# Side-chain recognition between a minibinder and a Mesorhizobium DUF6894 protein

The starting design was an 86-residue helical minibinder set against a DUF6894 domain-containing protein from Mesorhizobium.

Target sequence: MPRFFFDVSERGDVYHDARGTILPGFGAARQRAFDIVRKLRPGPRDQTDAICTVRDAGGHLLTQVSSERAR

Starting design: SEEEQLRERKEELQAAAREVAGRWLRSGPPPDPGAARAELRRRFKARFSEIIAAFLRQADSQEMLFRLFIIAMDVLRRATREALAQ

This is the structural model for those sequences.
């Protein structure tokens, strides 16, 4: 199963995921990115500038999810 | 428990923020508000990265690391506002 990396950034502060997570495919990785972003800004008064970037093991950007565009 | 670990780390970050802000205020912050904010945030990040690195070596789950990062950034933002506030 492929390994996906979930970097989290907020206002220029970046957390680089060194571990990664083994998931069945891109759909699961995308869902995890949405879950991560929702947890970063749970309240109604929170700013919506957190971003989760999903990469594969080769470092290729697969998607980005923001709290503003959490869909 | 994970909740107790995160609460303990939050308290550690808050205590570290008070220490950093205190030393920063005594050091004569720059008069420019943008420069002052940037310097203070840099000092917080340097200190917080030490605490997070120690937790990373002990953490069993990626979720706990993400939650600690969220907590650390919230503490940083609040401490910055408090140190700069009038």
């Amino acid at each position: 199963m492929p390994r996906f990396f979930f970097d989290v950034s907020e206002r220029g502060d970046v957390y680089h995921d060194a571990r990664g997570t083994i998931l069945p495919g891109f759909g699961a990785a995308r869902q995890r990115a949405f879950d991560i972003v929702r947890k970063l800004r749970p309240g109604p008064r929170d700013q919506t500038d957190a971003i989760c970037t999903v990469r594969d093991a080769g470092g290729h950007l697969l998607t980005q999810v923001s709290s503003e565009r959490a869909r | 428990s994970e909740e107790e670990q995160l609460r303990e780390r939050k308290e550690e970050l808050q205590a570290a923020a008070r220490e950093v802000a205190g030393r920063w205020l005594r050091s004569g912050p720059p008069p420019d508000p943008g420069a002052a904010r940037a310097e203070l945030r840099r000092r917080f990040k340097a200190r917080f990265s030490e605490i997070i690195a120690a937790f990373l070596r002990q953490a069993d789950s990626q979720e706990m690391l993400f939650r600690l990062f969220i907590i650390a950034m919230d503490v940083l933002r609040r401490a910055t506002r408090e140190a700069l506030a009038q």

Each structure and effect reported here came from a computed prediction of the interface, and none was measured.

The binder's third helix lay across strands and a helix of the target. Its nonpolar middle covered the target's Phe6, Val8, Tyr15, Ile36 and Leu40, with polar contacts at either end. The second helix supplied salt bridges to the target's Asp13, and the connecting loop reached the target's Arg19.

## 1. Gln62 to Tyr and Phe69 to Leu

Both mutations fell in the binder's third helix, where Gln62 hydrogen-bonded to the target's Asp17, Thr21 and Arg32, and Phe69 rested against the target's Val8, Asp13 and Tyr15. The variant came out behind the starting design in the prediction and could not be placed reliably. Tyrosine may have been a poor substitute for the amide, or leucine for the broad ring.

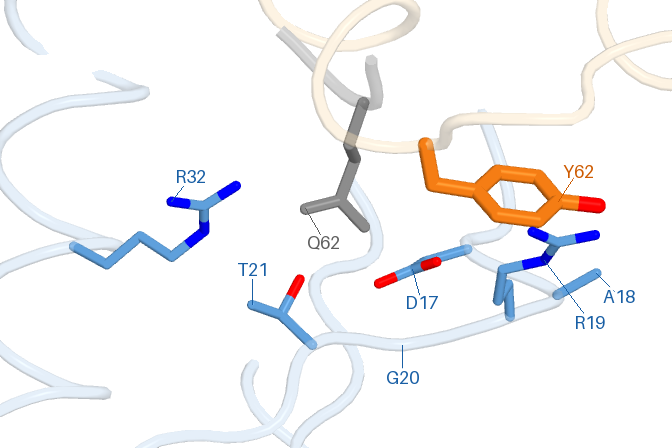
Gln62 to Tyr, with the old side chain in gray, the new in orange, and target residues including Asp17, Thr21 and Arg32 in blue. Here and below, any dashes link polar atoms that lie close in one sampled model; only those that persist from model to model count as bonds in the text.

## 2. Ser61 to Tyr and Glu63 to Trp

The binder's loop residue Ser61 grazed the target's Arg19, while Glu63, early in the third helix, formed a salt bridge with the target's Lys39. Computed binding went down with aromatics at both positions. No dependable arrangement emerged, but the lost charge pair and the added bulk were both plausible causes.

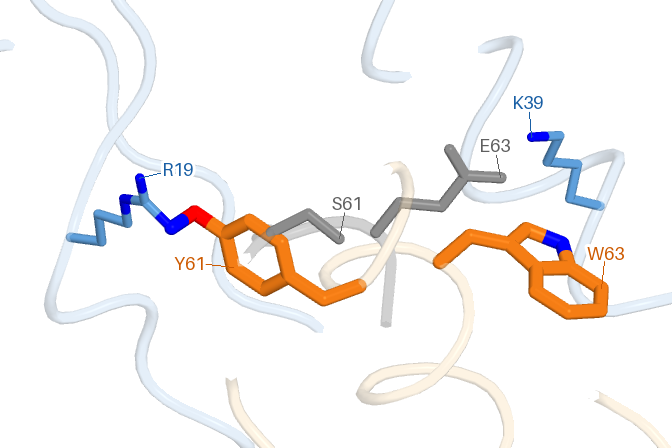
Glu63 to Trp and Ser61 to Tyr, with the target's Lys39 and Arg19.

## 3. Arg41 to Glu and Met73 to Tyr

These binder residues converged on the target's Asp13, Arg41 through a salt bridge from the second helix and Met73 through packing from the third. The mutations were predicted to be harmful together and left the binding geometry uncertain. Glutamate would be expected to repel Asp13, although the rigid tyrosine could also have contributed.

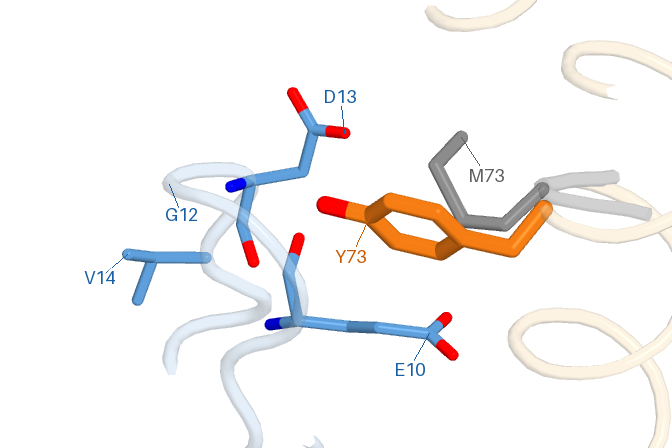
Met73 to Tyr, overlaid on the earlier design's pose, near the target's Glu10, Asp13 and Val14.

## 4. Phe69 to Val and Ile70 to Leu

In the binder, Phe69 covered the target's Val8, Asp13 and Tyr15, and its neighbour Ile70 leaned on the target's Leu40. This variant scored below the starting design, with no trustworthy model of its contacts. Valine, small and less comfortable in a helix, probably covered less of the strands, but its effect could not be separated from that of leucine.

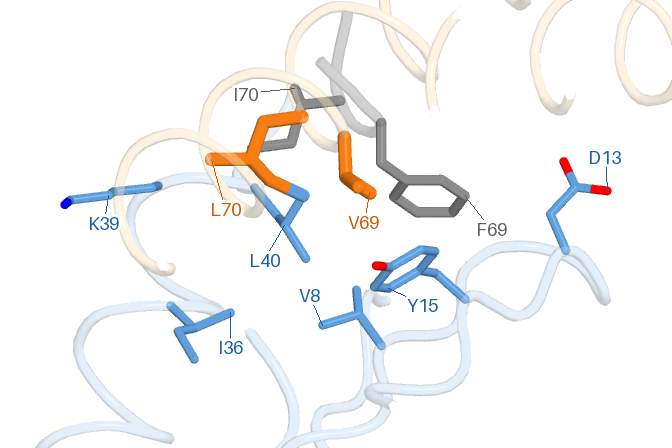
Phe69 to Val and Ile70 to Leu, among target residues including Val8, Tyr15 and Leu40.

## 5. Lys45 to Ala and Arg77 to Asp

Lys45, in the binder's second helix, paired with the target's Asp13. Arg77, in the third, lay against the target's Glu10 in a salt bridge, close to the target's positively charged Arg11. The double mutation was expected to hurt. Its contacts were unresolved, but removing two positive charges and adding a negative one likely suited this largely acidic patch poorly.

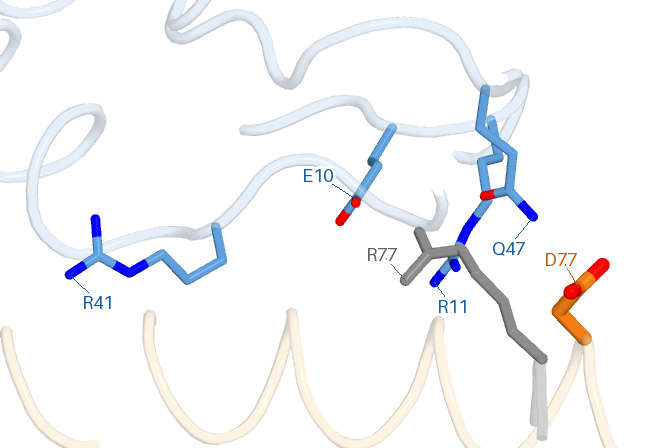
Arg77 to Asp, with target residues including Glu10 and Arg11.

## 6. Lys45 to Arg and Ile70 to Arg

Arginine replaced both the binder's Lys45, a charge partner of the target's Asp13, and Ile70, which touched the target's Leu40. Computed binding fell, and the binder had no well-defined placement. Position 45 kept its charge, so a charged group beside Leu40 seemed the likelier problem, though neither mutation was tried alone.

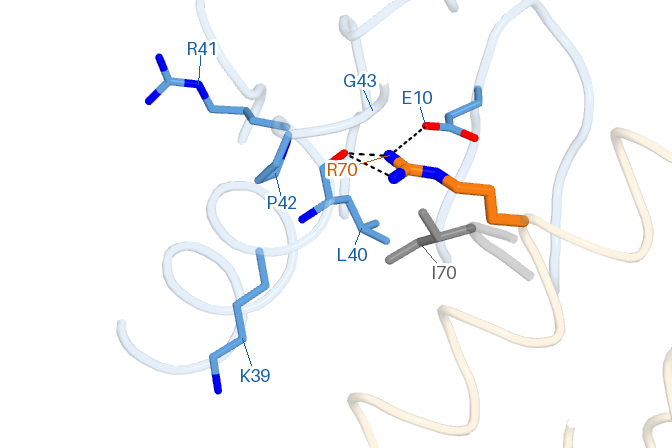
Ile70 to Arg, with target residues including Glu10, Lys39 and Leu40.

## 7. Ala59 to Asp

Ala59, in the binder's loop, made a backbone hydrogen bond to the target's Arg19. The mutation was predicted to be harmless but no improvement, and it was not kept. Asp59 made no lasting contact with the target, which suggested that the hydrogen bond was dispensable.

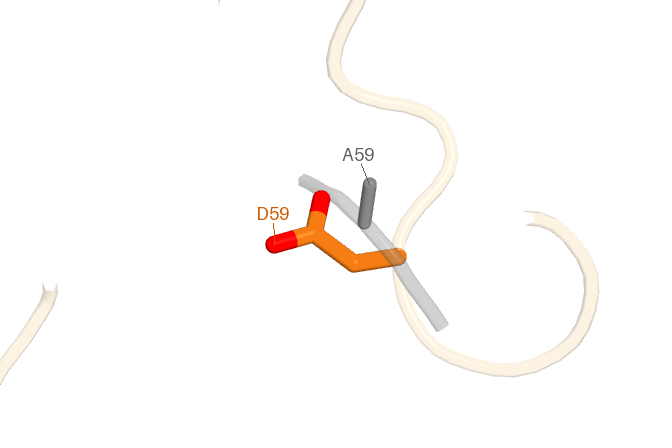
Ala59 to Asp, with the old binder overlaid on the new pose and no target residue near enough to draw.

## 8. Gln62 to Thr and Met73 to Tyr

The binder's Gln62 reached the target's Asp17, Thr21 and Arg32, and Met73 lay over the target's Asp13. The prediction put this variant behind the starting design without settling how it sat. Threonine may have been too short to keep glutamine's hydrogen bonds, or the tyrosine shared with variant 3 may have fitted badly.

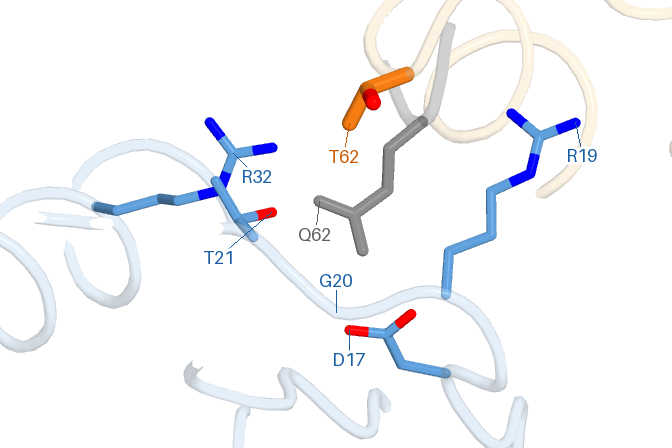
Gln62 to Thr, overlaid on the earlier design's pose, near the target's Asp17, Thr21 and Arg32.

## 9. Arg77 to Lys

This mutation kept the positive charge with which the binder's Arg77 engaged the target's Glu10. It scored below the starting design, and the new contacts could not be assigned. Charge alone was apparently insufficient: arginine reaches farther than lysine, and its flat guanidinium group can offer a carboxylate paired hydrogen bonds.

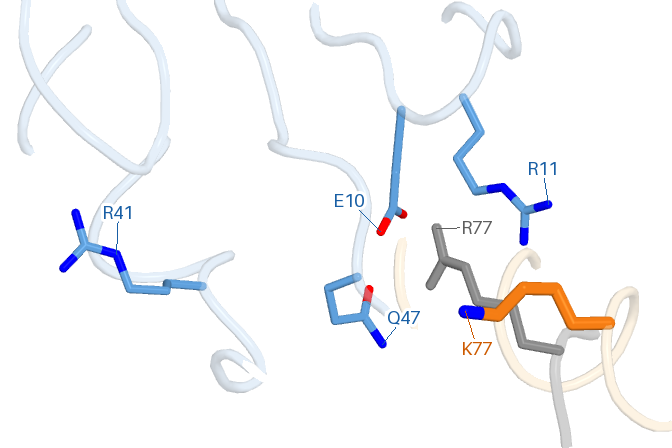
Arg77 to Lys, with target residues including Glu10 and Arg11.

## 10. Phe66 to Ile and Phe69 to Arg

At the centre of the interface, the binder's Phe66 nestled among the target's Phe6, Val8, Tyr15 and Ile36, while Phe69 met the target's Val8, Asp13 and Tyr15. Replacing both rings was predicted to be harmful and gave no reliable complex. Any attraction between arginine and Asp13 presumably failed to repay the lost nonpolar packing.

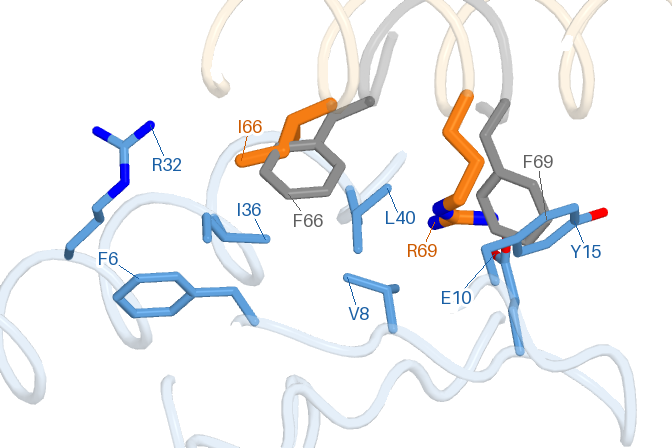
Phe66 to Ile and Phe69 to Arg, among target residues including Phe6, Val8, Tyr15 and Ile36.

## 11. Ala59 to Leu and Arg77 to Val

Branched hydrocarbon side chains replaced the binder's Ala59, which hydrogen-bonded through the backbone to the target's Arg19, and Arg77, the partner of the target's Glu10. Computed binding dropped, and the geometry was again unclear. Given variants 7 and 9, the loss of arginine was the more probable cause.

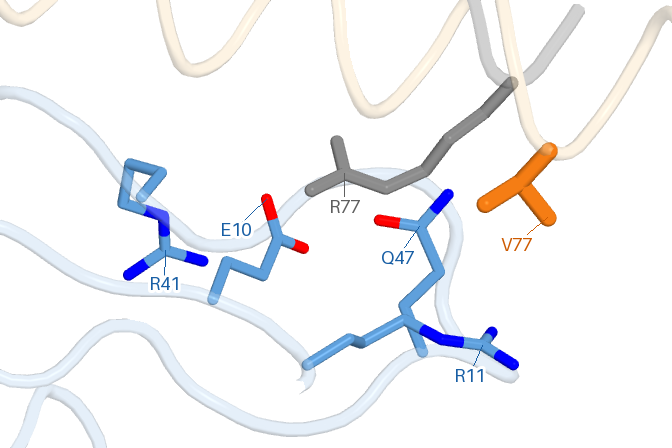
Arg77 to Val, with target residues including Glu10 and Arg11.

## 12. Phe69 to Met

A flexible nonpolar chain took the place of the binder's ring over the target's Val8, Asp13 and Tyr15. The variant came out behind in the prediction, leaving the starting design as the current lead. Although methionine's contacts were uncertain, this single mutation suggested that the site preferred phenylalanine's size and flat shape to hydrophobicity alone.

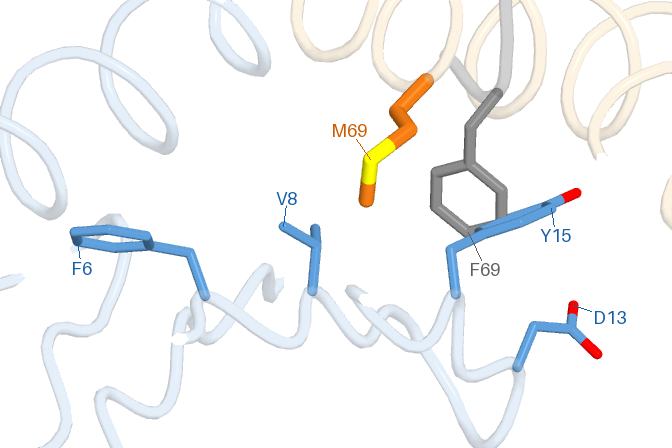
Phe69 to Met, with the target's Phe6, Val8, Asp13 and Tyr15.

## 13. Ala59 to Thr and Glu63 to Asp

The binder's Ala59 had its backbone hydrogen bond to the target's Arg19, and Glu63 its salt bridge to the target's Lys39. This variant scored far above the starting design and became the current lead, carrying both mutations forward.

Thr59 had no persistent target contact, whereas Asp63 formed salt bridges with both Lys39 and Arg32 of the target. The shorter side chain appeared to hold its carboxylate where both basic residues could reach it. That made Asp63 the more plausible source of the gain, although no variant isolated it.

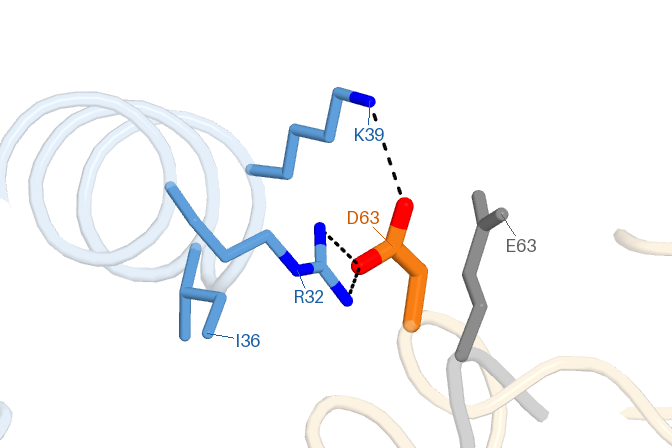
Glu63 to Asp, with the target's Arg32, Ile36 and Lys39.

## 14. Asp60 to Ser and Arg67 to Gln

In the current lead, the loop residue Asp60 brushed the target's Arg19, and Arg67 of the third helix lay against the target's Leu40 and Pro42. Computed binding went down sharply, and neither mutation was kept. Ser60 still skimmed Arg19, but Gln67 lost Pro42 and scarcely reached Leu40. Reduced packing was a possible cause, as was the removal of a negative charge near Arg19.

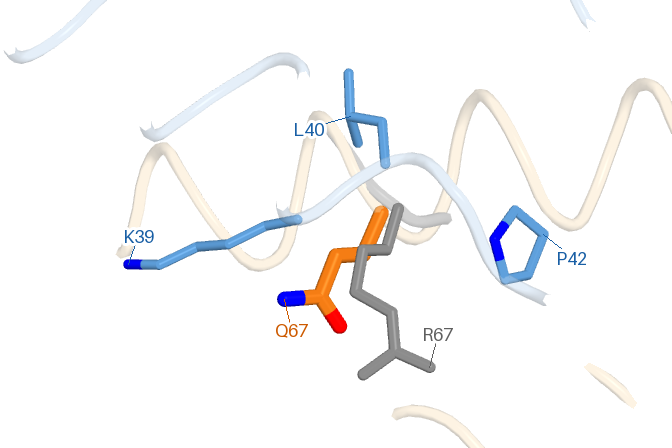
Arg67 to Gln, with the target's Lys39, Leu40 and Pro42.

## 15. Leu65 to Val

Leu65, in the binder's third helix, rested on the target's Tyr15. Valine was predicted to be helpful, and this variant became the current lead. Val65 still met Tyr15, while the binder's Phe66 gained contact with the target's Leu40, and Phe69 with the target's Val8. The smaller side chain may have let the neighbouring rings settle more closely.

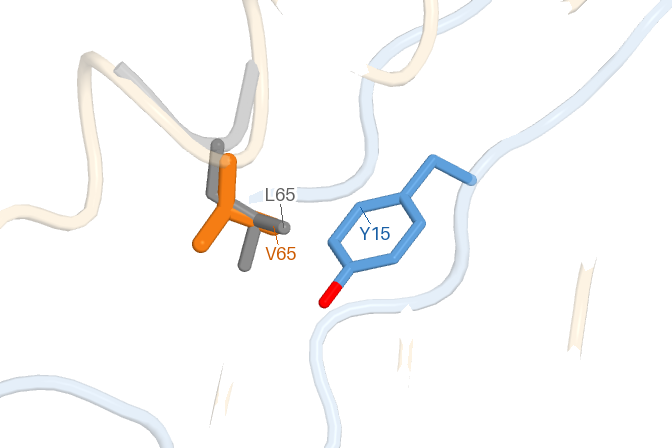
Leu65 to Val, beside the target's Tyr15.

## 16. Ala35 to Leu and Phe69 to His

Ala35, in the binder's second helix, had no sustained contact with the target, while Phe69 now spanned the target's Val8, Asp13, Val14 and Tyr15. The variant came out far behind the current lead in the prediction and could not be positioned with confidence. Histidine's smaller, more polar ring probably suited this surface poorly, though an indirect effect of Leu35 could not be excluded.

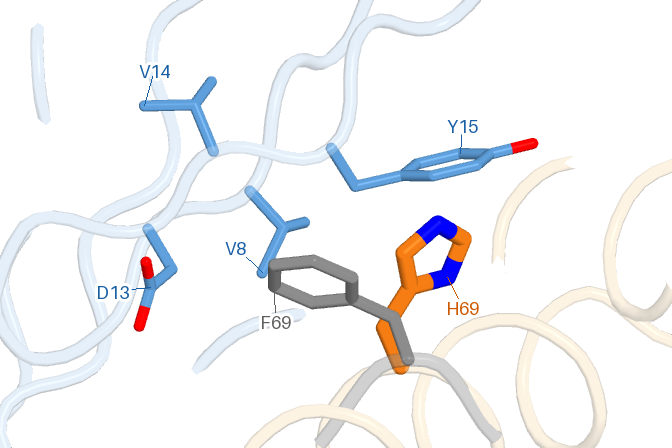
Phe69 to His, overlaid on the earlier design's pose, with the target's Val8, Asp13, Val14 and Tyr15.

## The resulting design and the target's preferences

The best design was variant 15, which combined Ala59 to Thr, Glu63 to Asp and Leu65 to Val. It scored far above the start, and its interface was predicted with confidence.

Final design: SEEEQLRERKEELQAAAREVAGRWLRSGPPPDPGAARAELRRRFKARFSEIIAAFLRQTDSQDMVFRLFIIAMDVLRRATREALAQ

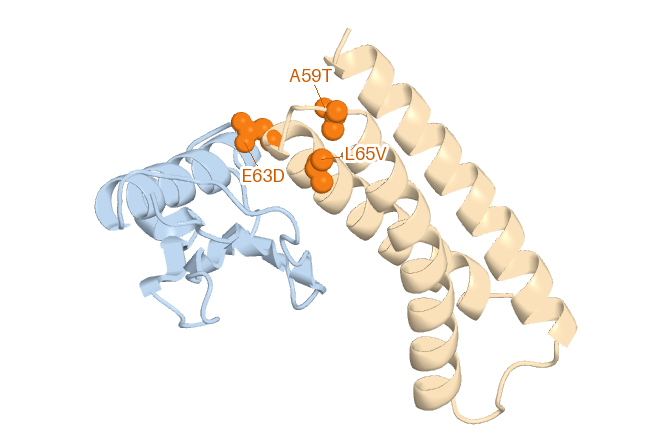
The whole final complex, with the target in pale blue, the binder in pale orange and the side chains that differ from the start as orange spheres.

The predictions favored a binder with a nonpolar centre, in which Phe66, Phe69 and Ile70 together covered the target's Val8, Tyr15, Ile36 and Leu40, and a compact valine sat at position 65. Around it they favored Asp63 between the target's Arg32 and Lys39, and arginine over lysine at position 77, facing the target's Glu10 and Asp13. The best binder also retained Gln62 for hydrogen bonds to the target's Asp17 and Arg32, Arg41 and Lys45 opposite the target's Asp13, and the long Arg67. Only the preferences at positions 65, 69 and 77 rested on single mutations.

Binder position 59 appeared tolerant of small polar residues. The predictions argued against replacing the central rings, putting a charge beside the target's Leu40 at position 70, introducing bulky aromatics at positions 61 to 63 or 73, and stripping positive charge from the residues facing the target's Glu10 and Asp13.